# Side-chain replacements in a minibinder against a GYD domain

The starting design was a 90-residue helical minibinder that laid its first two helices against a GYD domain superfamily protein from the TACK group.

Target sequence: MYFVTLVKFRKKPSKEDFEEFDKLEKEFSKKGLKILQDLYTLGRYDNVMVIEAPDEKTVMSFLLRQSHVVATETLTAIPKEEARRLT

Starting design: HRTPQENVAFLLEVADEVLAEVEREALADPDATEDDLRERVRLMREGAFRALRDMIPDAAKITPEDVARVNAFFDRKNEEMLADLRAARS

This is the structural model for those sequences.
Amino acid sequence: MYFVTLVKFRKKPSKEDFEEFDKLEKEFSKKGLKILQDLYTLGRYDNVMVIEAPDEKTVMSFLLRQSHVVATETLTAIPKEEARRLT
Amino acid sequence: HRTPQENVAFLLEVADEVLAEVEREALADPDATEDDLRERVRLMREGAFRALRDMIPDAAKITPEDVARVNAFFDRKNEEMLADLRAARS
Repeated sequence: MYFVTLVKFRKKPSKEDFEEFDKLEKEFSKKGLKILQDLYTLGRYDNVMVIEAPDEKTVMSFLLRQSHVVATETLTAIPKEEARRLT
Repeated sequence: HRTPQENVAFLLEVADEVLAEVEREALADPDATEDDLRERVRLMREGAFRALRDMIPDAAKITPEDVARVNAFFDRKNEEMLADLRAARS
């Protein structure tokens, strides 16, 4: 399944915050979570992630683990070819 | 198909698993404070409402009763986790 997560930092991320994120990403990769794109953005949001994961539970757990450092808005997404088949 | 209530129960099951990890970390950290734990639970409650809005089907059908259920869950967990922290330090 695919997800697009829009991120606002609650405070400026420290070097330690990046290190904890890297550790968390490694942990969740063992559960099948893959960050396909991870982009810092200008404007309304600070970061955008495109996530592939086996289910919503994996993404919920990943984001809840970071709820003290980030506020997120997440969209469940499908590839264009899958969307085409629904028409 | 899951009802809105079943989706809330599913979210709270996920939150319970994450809070168990948060508690283990707090109990293992001699520098963790009650205020740090309260804040972590408060922010996780916000994260749970975001997850409910964003990733649970039929989020528009979530009732005030469902919201009260989520708040009651986090209130109870906060009280339990603080009591556990106090007991570990007494």

On binder helix 1, F10, V14 and V18 covered the target helix running from K57 to R65, and E17 paired with target K57. Helix 2 reached from the target's loop residues R10 and H68, along the strand from A71 to T74, to V59 and M60.

All structures and binding effects here came from computation, not measurement. Each candidate was built on and compared with the reference, the best design up to that point.

## E46D and N78A

Binder E46 formed a salt bridge with target R10, while N78, on helix 3, had no steady partner. The candidate came out ahead in the prediction and became the reference. D46 kept the bridge and A78 stayed off the interface, so the contacts did not explain the gain.

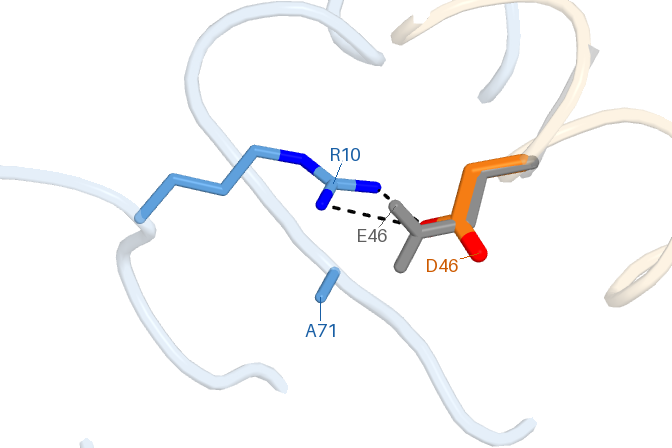
E46D beside target R10 and A71, with the old side chain gray, the new one orange and target residues blue. The close-ups each come from a single predicted structure, whose polar contacts are dashed; only those that persist from model to model count as bonds in the text.

## E21Q, R40K and R50T

Binder E21 grazed target R65. R40 hydrogen-bonded to target S67, H68 and the L64 and R65 backbone; R50 bonded to target T72's backbone. The predicted effect was strongly negative. Q21 settled against target R65, but K40 and T50 lost those hydrogen bonds, a likely cost.

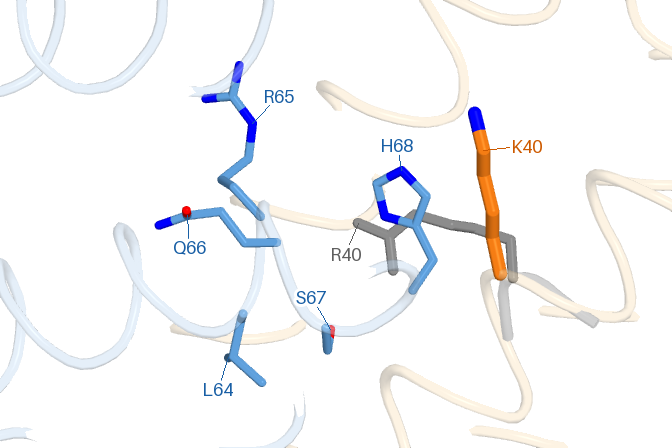
R40K beside target L64 through H68.

## L43Q and M55S

Binder L43 rested on target R10 and H68, and M55 on target V59, M60 and T74. This candidate was predicted to bind far worse. Q43 retained only target H68, and S55 merely brushed target E56. Uncovering the nonpolar patch under the methionine probably contributed.

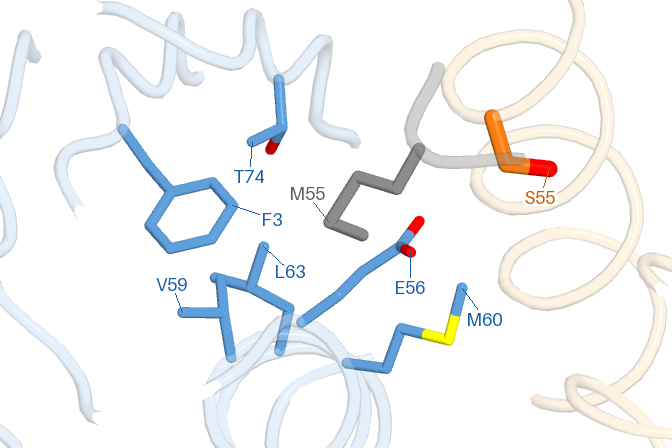
M55S near target E56, V59, M60 and T74.

## R40M, A51S and R53L

Binder R40 bonded to the target's L64–H68 stretch, A51 grazed target M60, and R53 bonded to target T72's backbone. The combination was computed to be unfavorable. S51 changed little, while M40 and L53 gave up the arginines' hydrogen bonds, plausibly the cause.

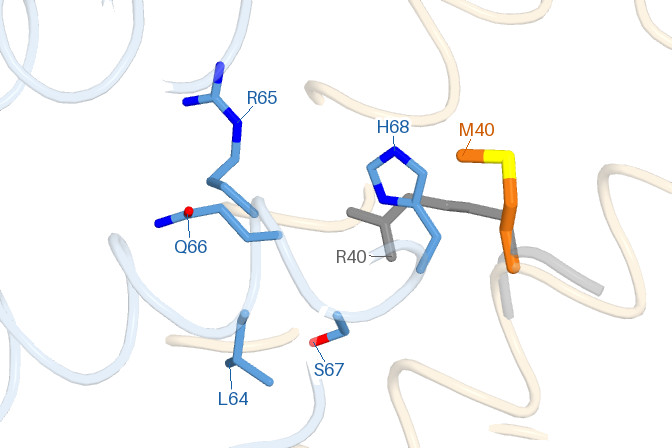
R40M alongside target L64 through H68.

## A51L

Binder A51, on helix 2, scarcely reached target M60. Leucine was predicted to be helpful and was carried forward. It nestled against target M60, L63 and L64, apparently filling hydrophobic space that alanine had left empty.

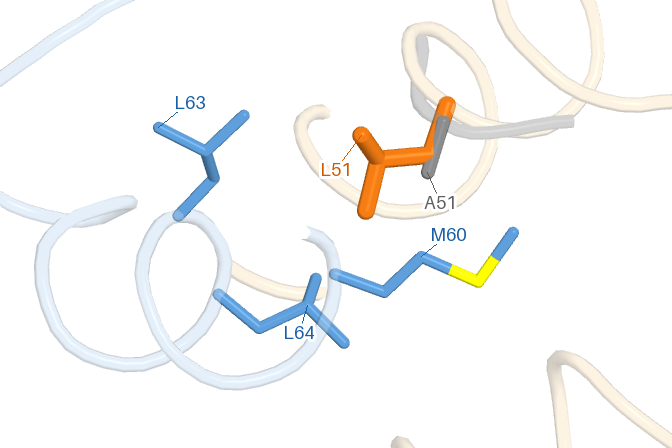
A51L facing target M60, L63 and L64.

## R50N

Binder R50 lay against target A71 and bonded to the T72 backbone, close to the like charge of target R10. The replacement was predicted to be harmless but no improvement, and the reference stood. N50 only grazed target T72; relief of repulsion may have offset the lost contacts.

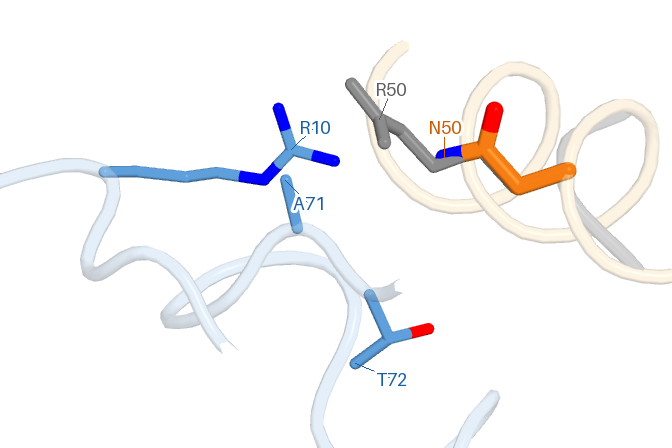
R50N near target R10, A71 and T72.

## E21R, L43V and G47Q

Binder E21 brushed target R65, L43 covered target R10 and H68, and G47 lightly touched target R10, L64 and S67. The candidate came out behind in the prediction. Q47 hydrogen-bonded to target L63 and T72, and V43 added target S67. However, R21 faced the positive target R65 and binder E17 lost its salt bridge, perhaps outweighing those gains.

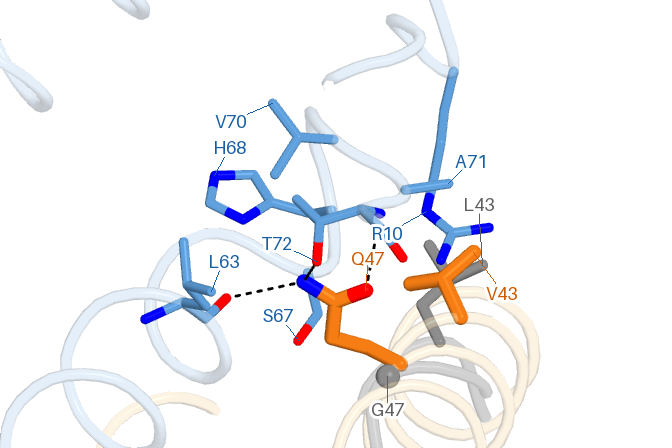
G47Q and L43V among target R10, L63, S67, H68 and T72.

## V18Q, R50M and L51Y

Binder V18 sat on target S61, L64 and R65, R50 on target A71 and T72, and L51 on target M60, L63 and L64. Together the replacements were predicted to be harmful. Q18 bonded to target R65 and Y51 to target E56, but both left target L64, and M50 lost the backbone bond. The new polar contacts probably did not repay the lost packing.

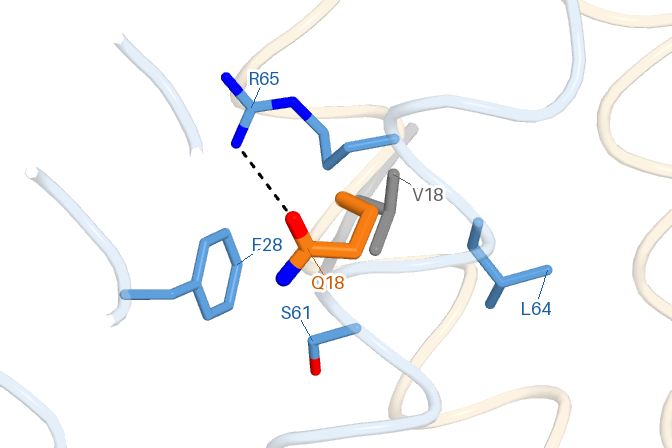
V18Q beside target F28, S61, L64 and R65.

## D54A and M55Y

Binder D54 lay along target E73 and T74, bonding to the latter's backbone, and M55 touched target F3, E56, V59, M60 and T74. The predicted effect was negative. A54 lost the bond and Y55 lost target V59 and T74; either could have loosened this end of helix 2.

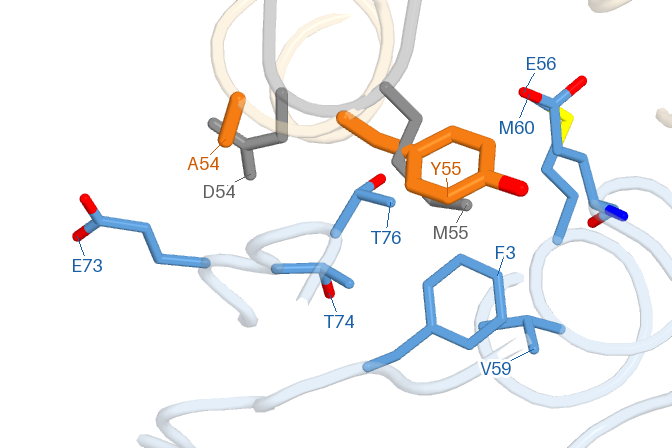
M55Y and D54A near target F3, E56, V59, M60, E73 and T74.

## V14Y and M55Y

Binder V14 sat against target K57, M60 and S61, and M55 occupied the patch around target V59. The pair was computed to be highly unfavorable. Y14 lost target S61, Y55 kept only target F3 and E56, and binder E17's salt bridge disappeared. The rings were probably too bulky for these sites.

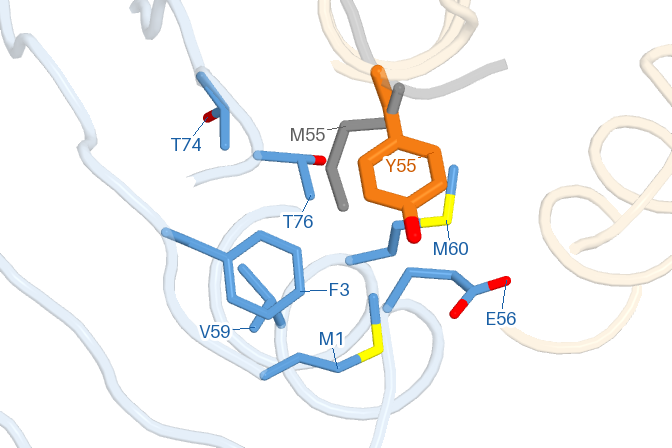
M55Y with target F3, E56, V59, M60 and T74.

## R40I and L51D

Binder R40 hydrogen-bonded to target R65, S67 and H68, while L51 covered target M60, L63 and L64. This candidate fell far behind in the prediction. I40 had no steady partner and D51 retained only target M60. Lost hydrogen bonds and a charge on a greasy surface were both plausible penalties.

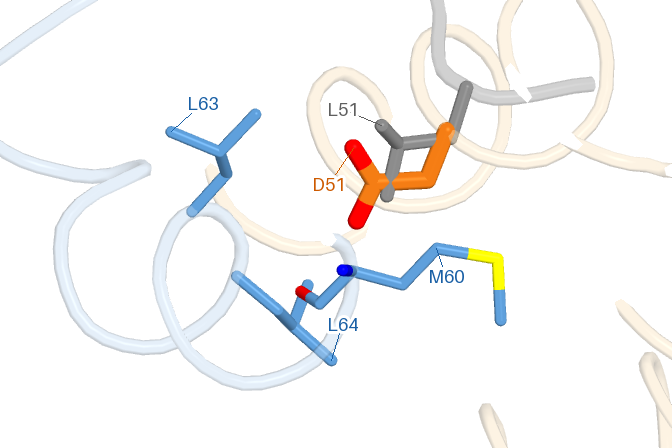
L51D facing target M60, L63 and L64.

## L43Y

Binder L43 leaned on target R10 and H68. Tyrosine was computed to be about neutral and was not kept. It touched the same residues, suggesting that this site beside the target's loops had room for a ring but little use for one.

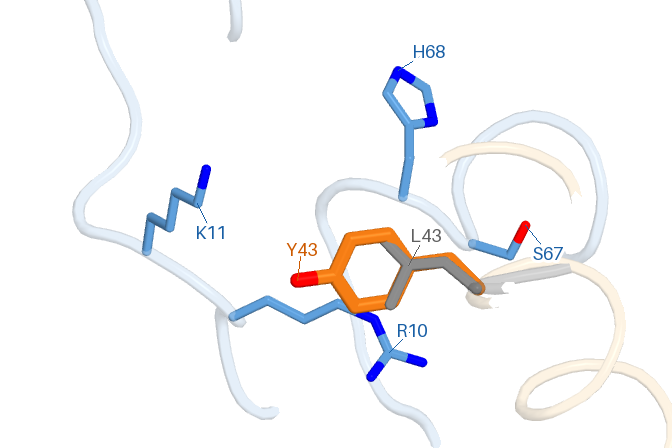
L43Y beside target R10, K11, S67 and H68.

## V14I

Binder V14 fitted against target K57, M60 and S61. With isoleucine, the design was predicted to bind worse. I14 kept those partners and added target L64, so the contacts offered no explanation, although crowding by the extra carbon was possible.

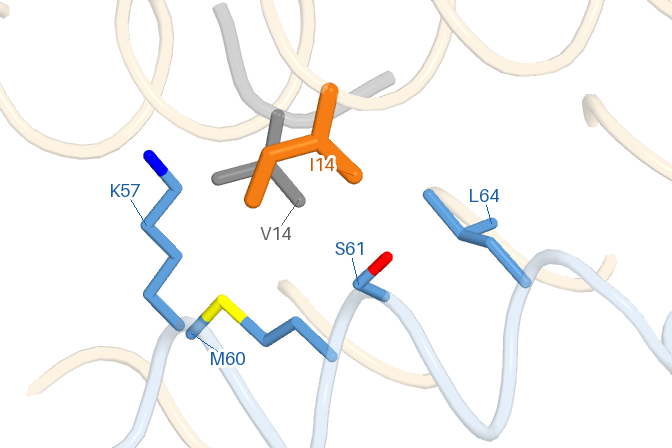
V14I against target K57, M60, S61 and L64.

## V14D, E21Q and R40S

Binder V14 covered target K57, M60 and S61, E21 grazed target R65, and R40 held the target's H68 loop. The set was predicted to be very harmful. D14 traded its packing for a hydrogen bond to target S61, while Q21 and S40 made no steady contact. Both helices had probably lost an anchor.

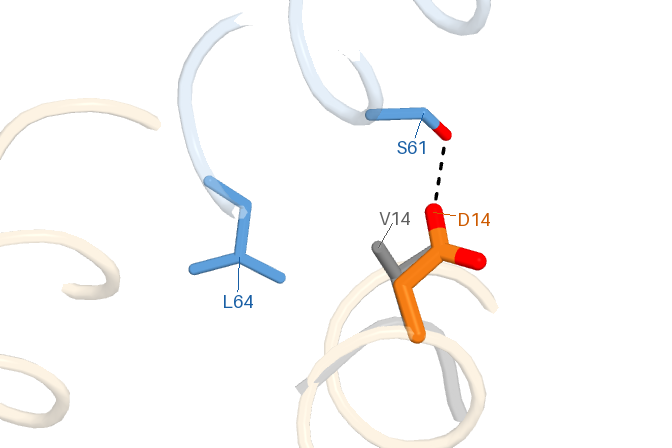
V14D near target S61 and L64, with the old binder laid onto the new pose.

## L43G, G47N and R50N

Binder L43 rested on target R10 and H68, G47 skimmed target R10, L64 and S67, and R50 bonded to target T72 near R10. The combination was computed to be favorable and became the reference.

N47 hydrogen-bonded to target R10, S67 and the V70 and T72 backbone. The G43 backbone also bonded to target R10, and N50 held target T72 without arginine's repulsion. Short amides seemed to suit these exposed polar groups, though no replacement could be credited alone.

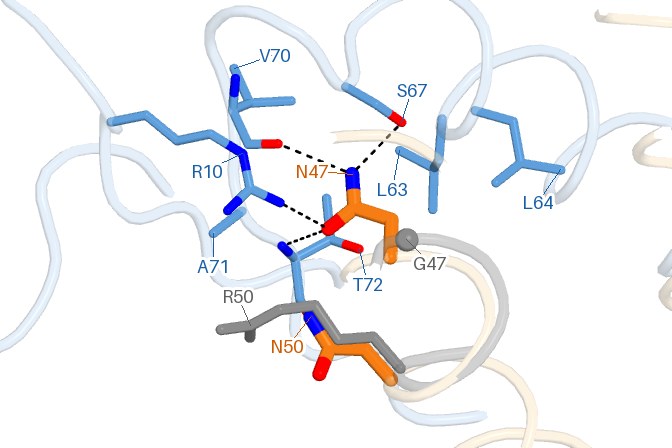
G47N and R50N among target R10, S67, V70 and T72.

## E21Y, D54K and M55H

Binder E21 now lay near the like-charged target E27, D54 on target E73 and T74, and M55 on target F3, E56, M60 and T74. The candidate was predicted to bind much worse. Y21 bonded to target R65 and K54 kept the backbone bond to target T74, but H55 touched only target E56. Lost methionine packing may have mattered, as may the broken bridge between binder E25 and target R65.

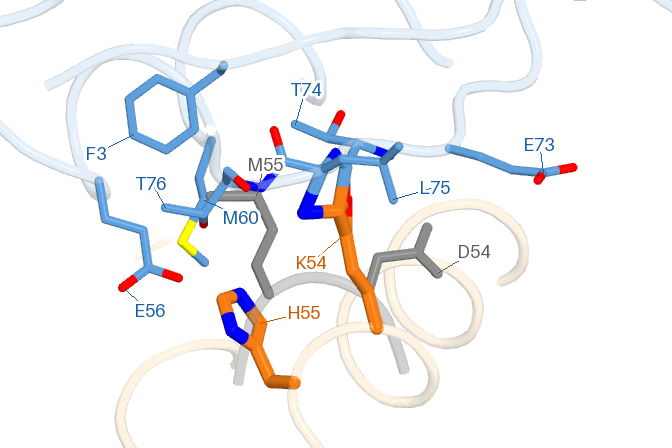
M55H and D54K near target F3, E56, M60, T74 and L75.

## L11D, E21L and D46E

Binder L11 touched target M60, E21 neighbored target E27, and D46 both leaned on and paired with target R10. The predicted effect was large and negative. L21 met target R65 and E46 kept the salt bridge, while D11 put a charge against the nonpolar target M60, a likely liability.

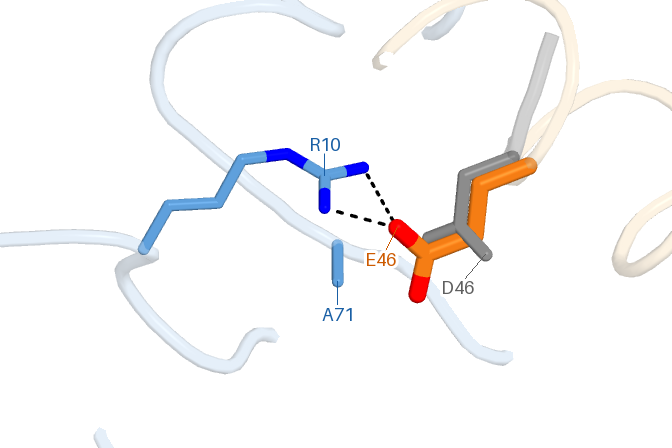
D46E beside target R10 and A71.

## G43V, A48I and N50L

Binder G43 bonded through its backbone to target R10, A48 grazed target L64, and N50 bonded to target T72. The candidate came out far behind in the prediction. V43 and I48 added packing, but the hydrogen bonds from positions 43 and 50 vanished, suggesting that nonpolar bulk had disturbed the polar network.

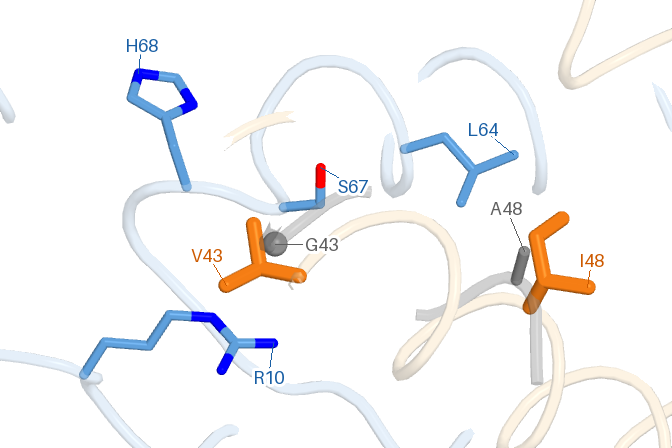
G43V and A48I with target R10, L64, S67 and H68.

## V14I and D54S

Binder V14 contacted target K57, M60 and S61, and D54 lay along target E73 and T74. These replacements were computed to be unfavorable. I14 kept valine's partners, and S54 kept the backbone bond but lost the packing. Since V14I alone had been predicted to be harmful, serine's share was unclear.

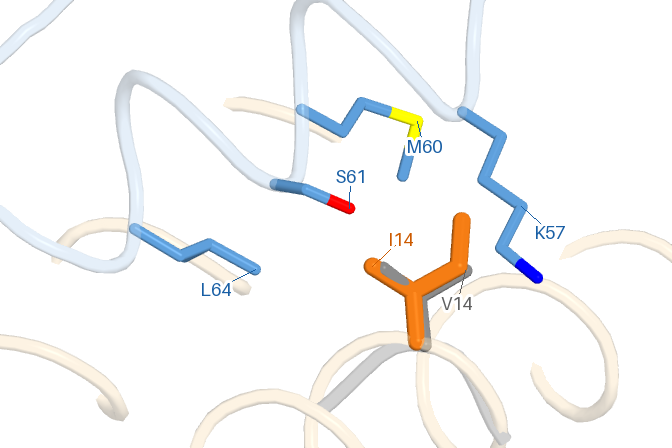
V14I beside target K57, M60, S61 and L64.

## The final design and what the target favored

The best design carried L43G, E46D, G47N, R50N, A51L and N78A. It was predicted to bind far better than the start, with a confidently modelled interface.

Final sequence: HRTPQENVAFLLEVADEVLAEVEREALADPDATEDDLRERVRGMRDNAFNLLRDMIPDAAKITPEDVARVNAFFDRKAEEMLADLRAARS

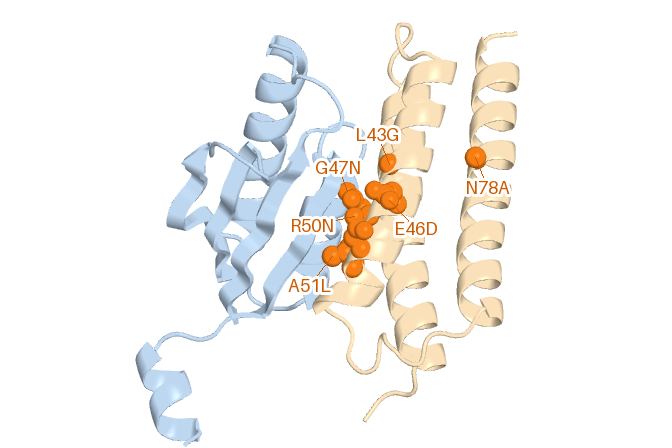
The final complex, with the target pale blue, the binder pale orange and side chains that differ from the start as orange spheres.

The predictions favored well-fitted nonpolar side chains around target M60 and L64. Leucine at binder position 51 was the only gain isolated by a single replacement, and valine did better than isoleucine at 14. Binder F10, L11, V18, M44 and M55 completed this face, flanked by salt bridges from E17 and E25 to target K57 and R65.

Toward target R10, the S67–H68 loop and the V70–T74 strand, they favored polar partners: binder R40, D46 and D54, and the combination of G43, N47 and N50.

The predictions argued against extra bulk at binder position 14, acids at 11, 14 or 51, and giving up R40 or M55, although all but the first of these warnings came only from combined replacements.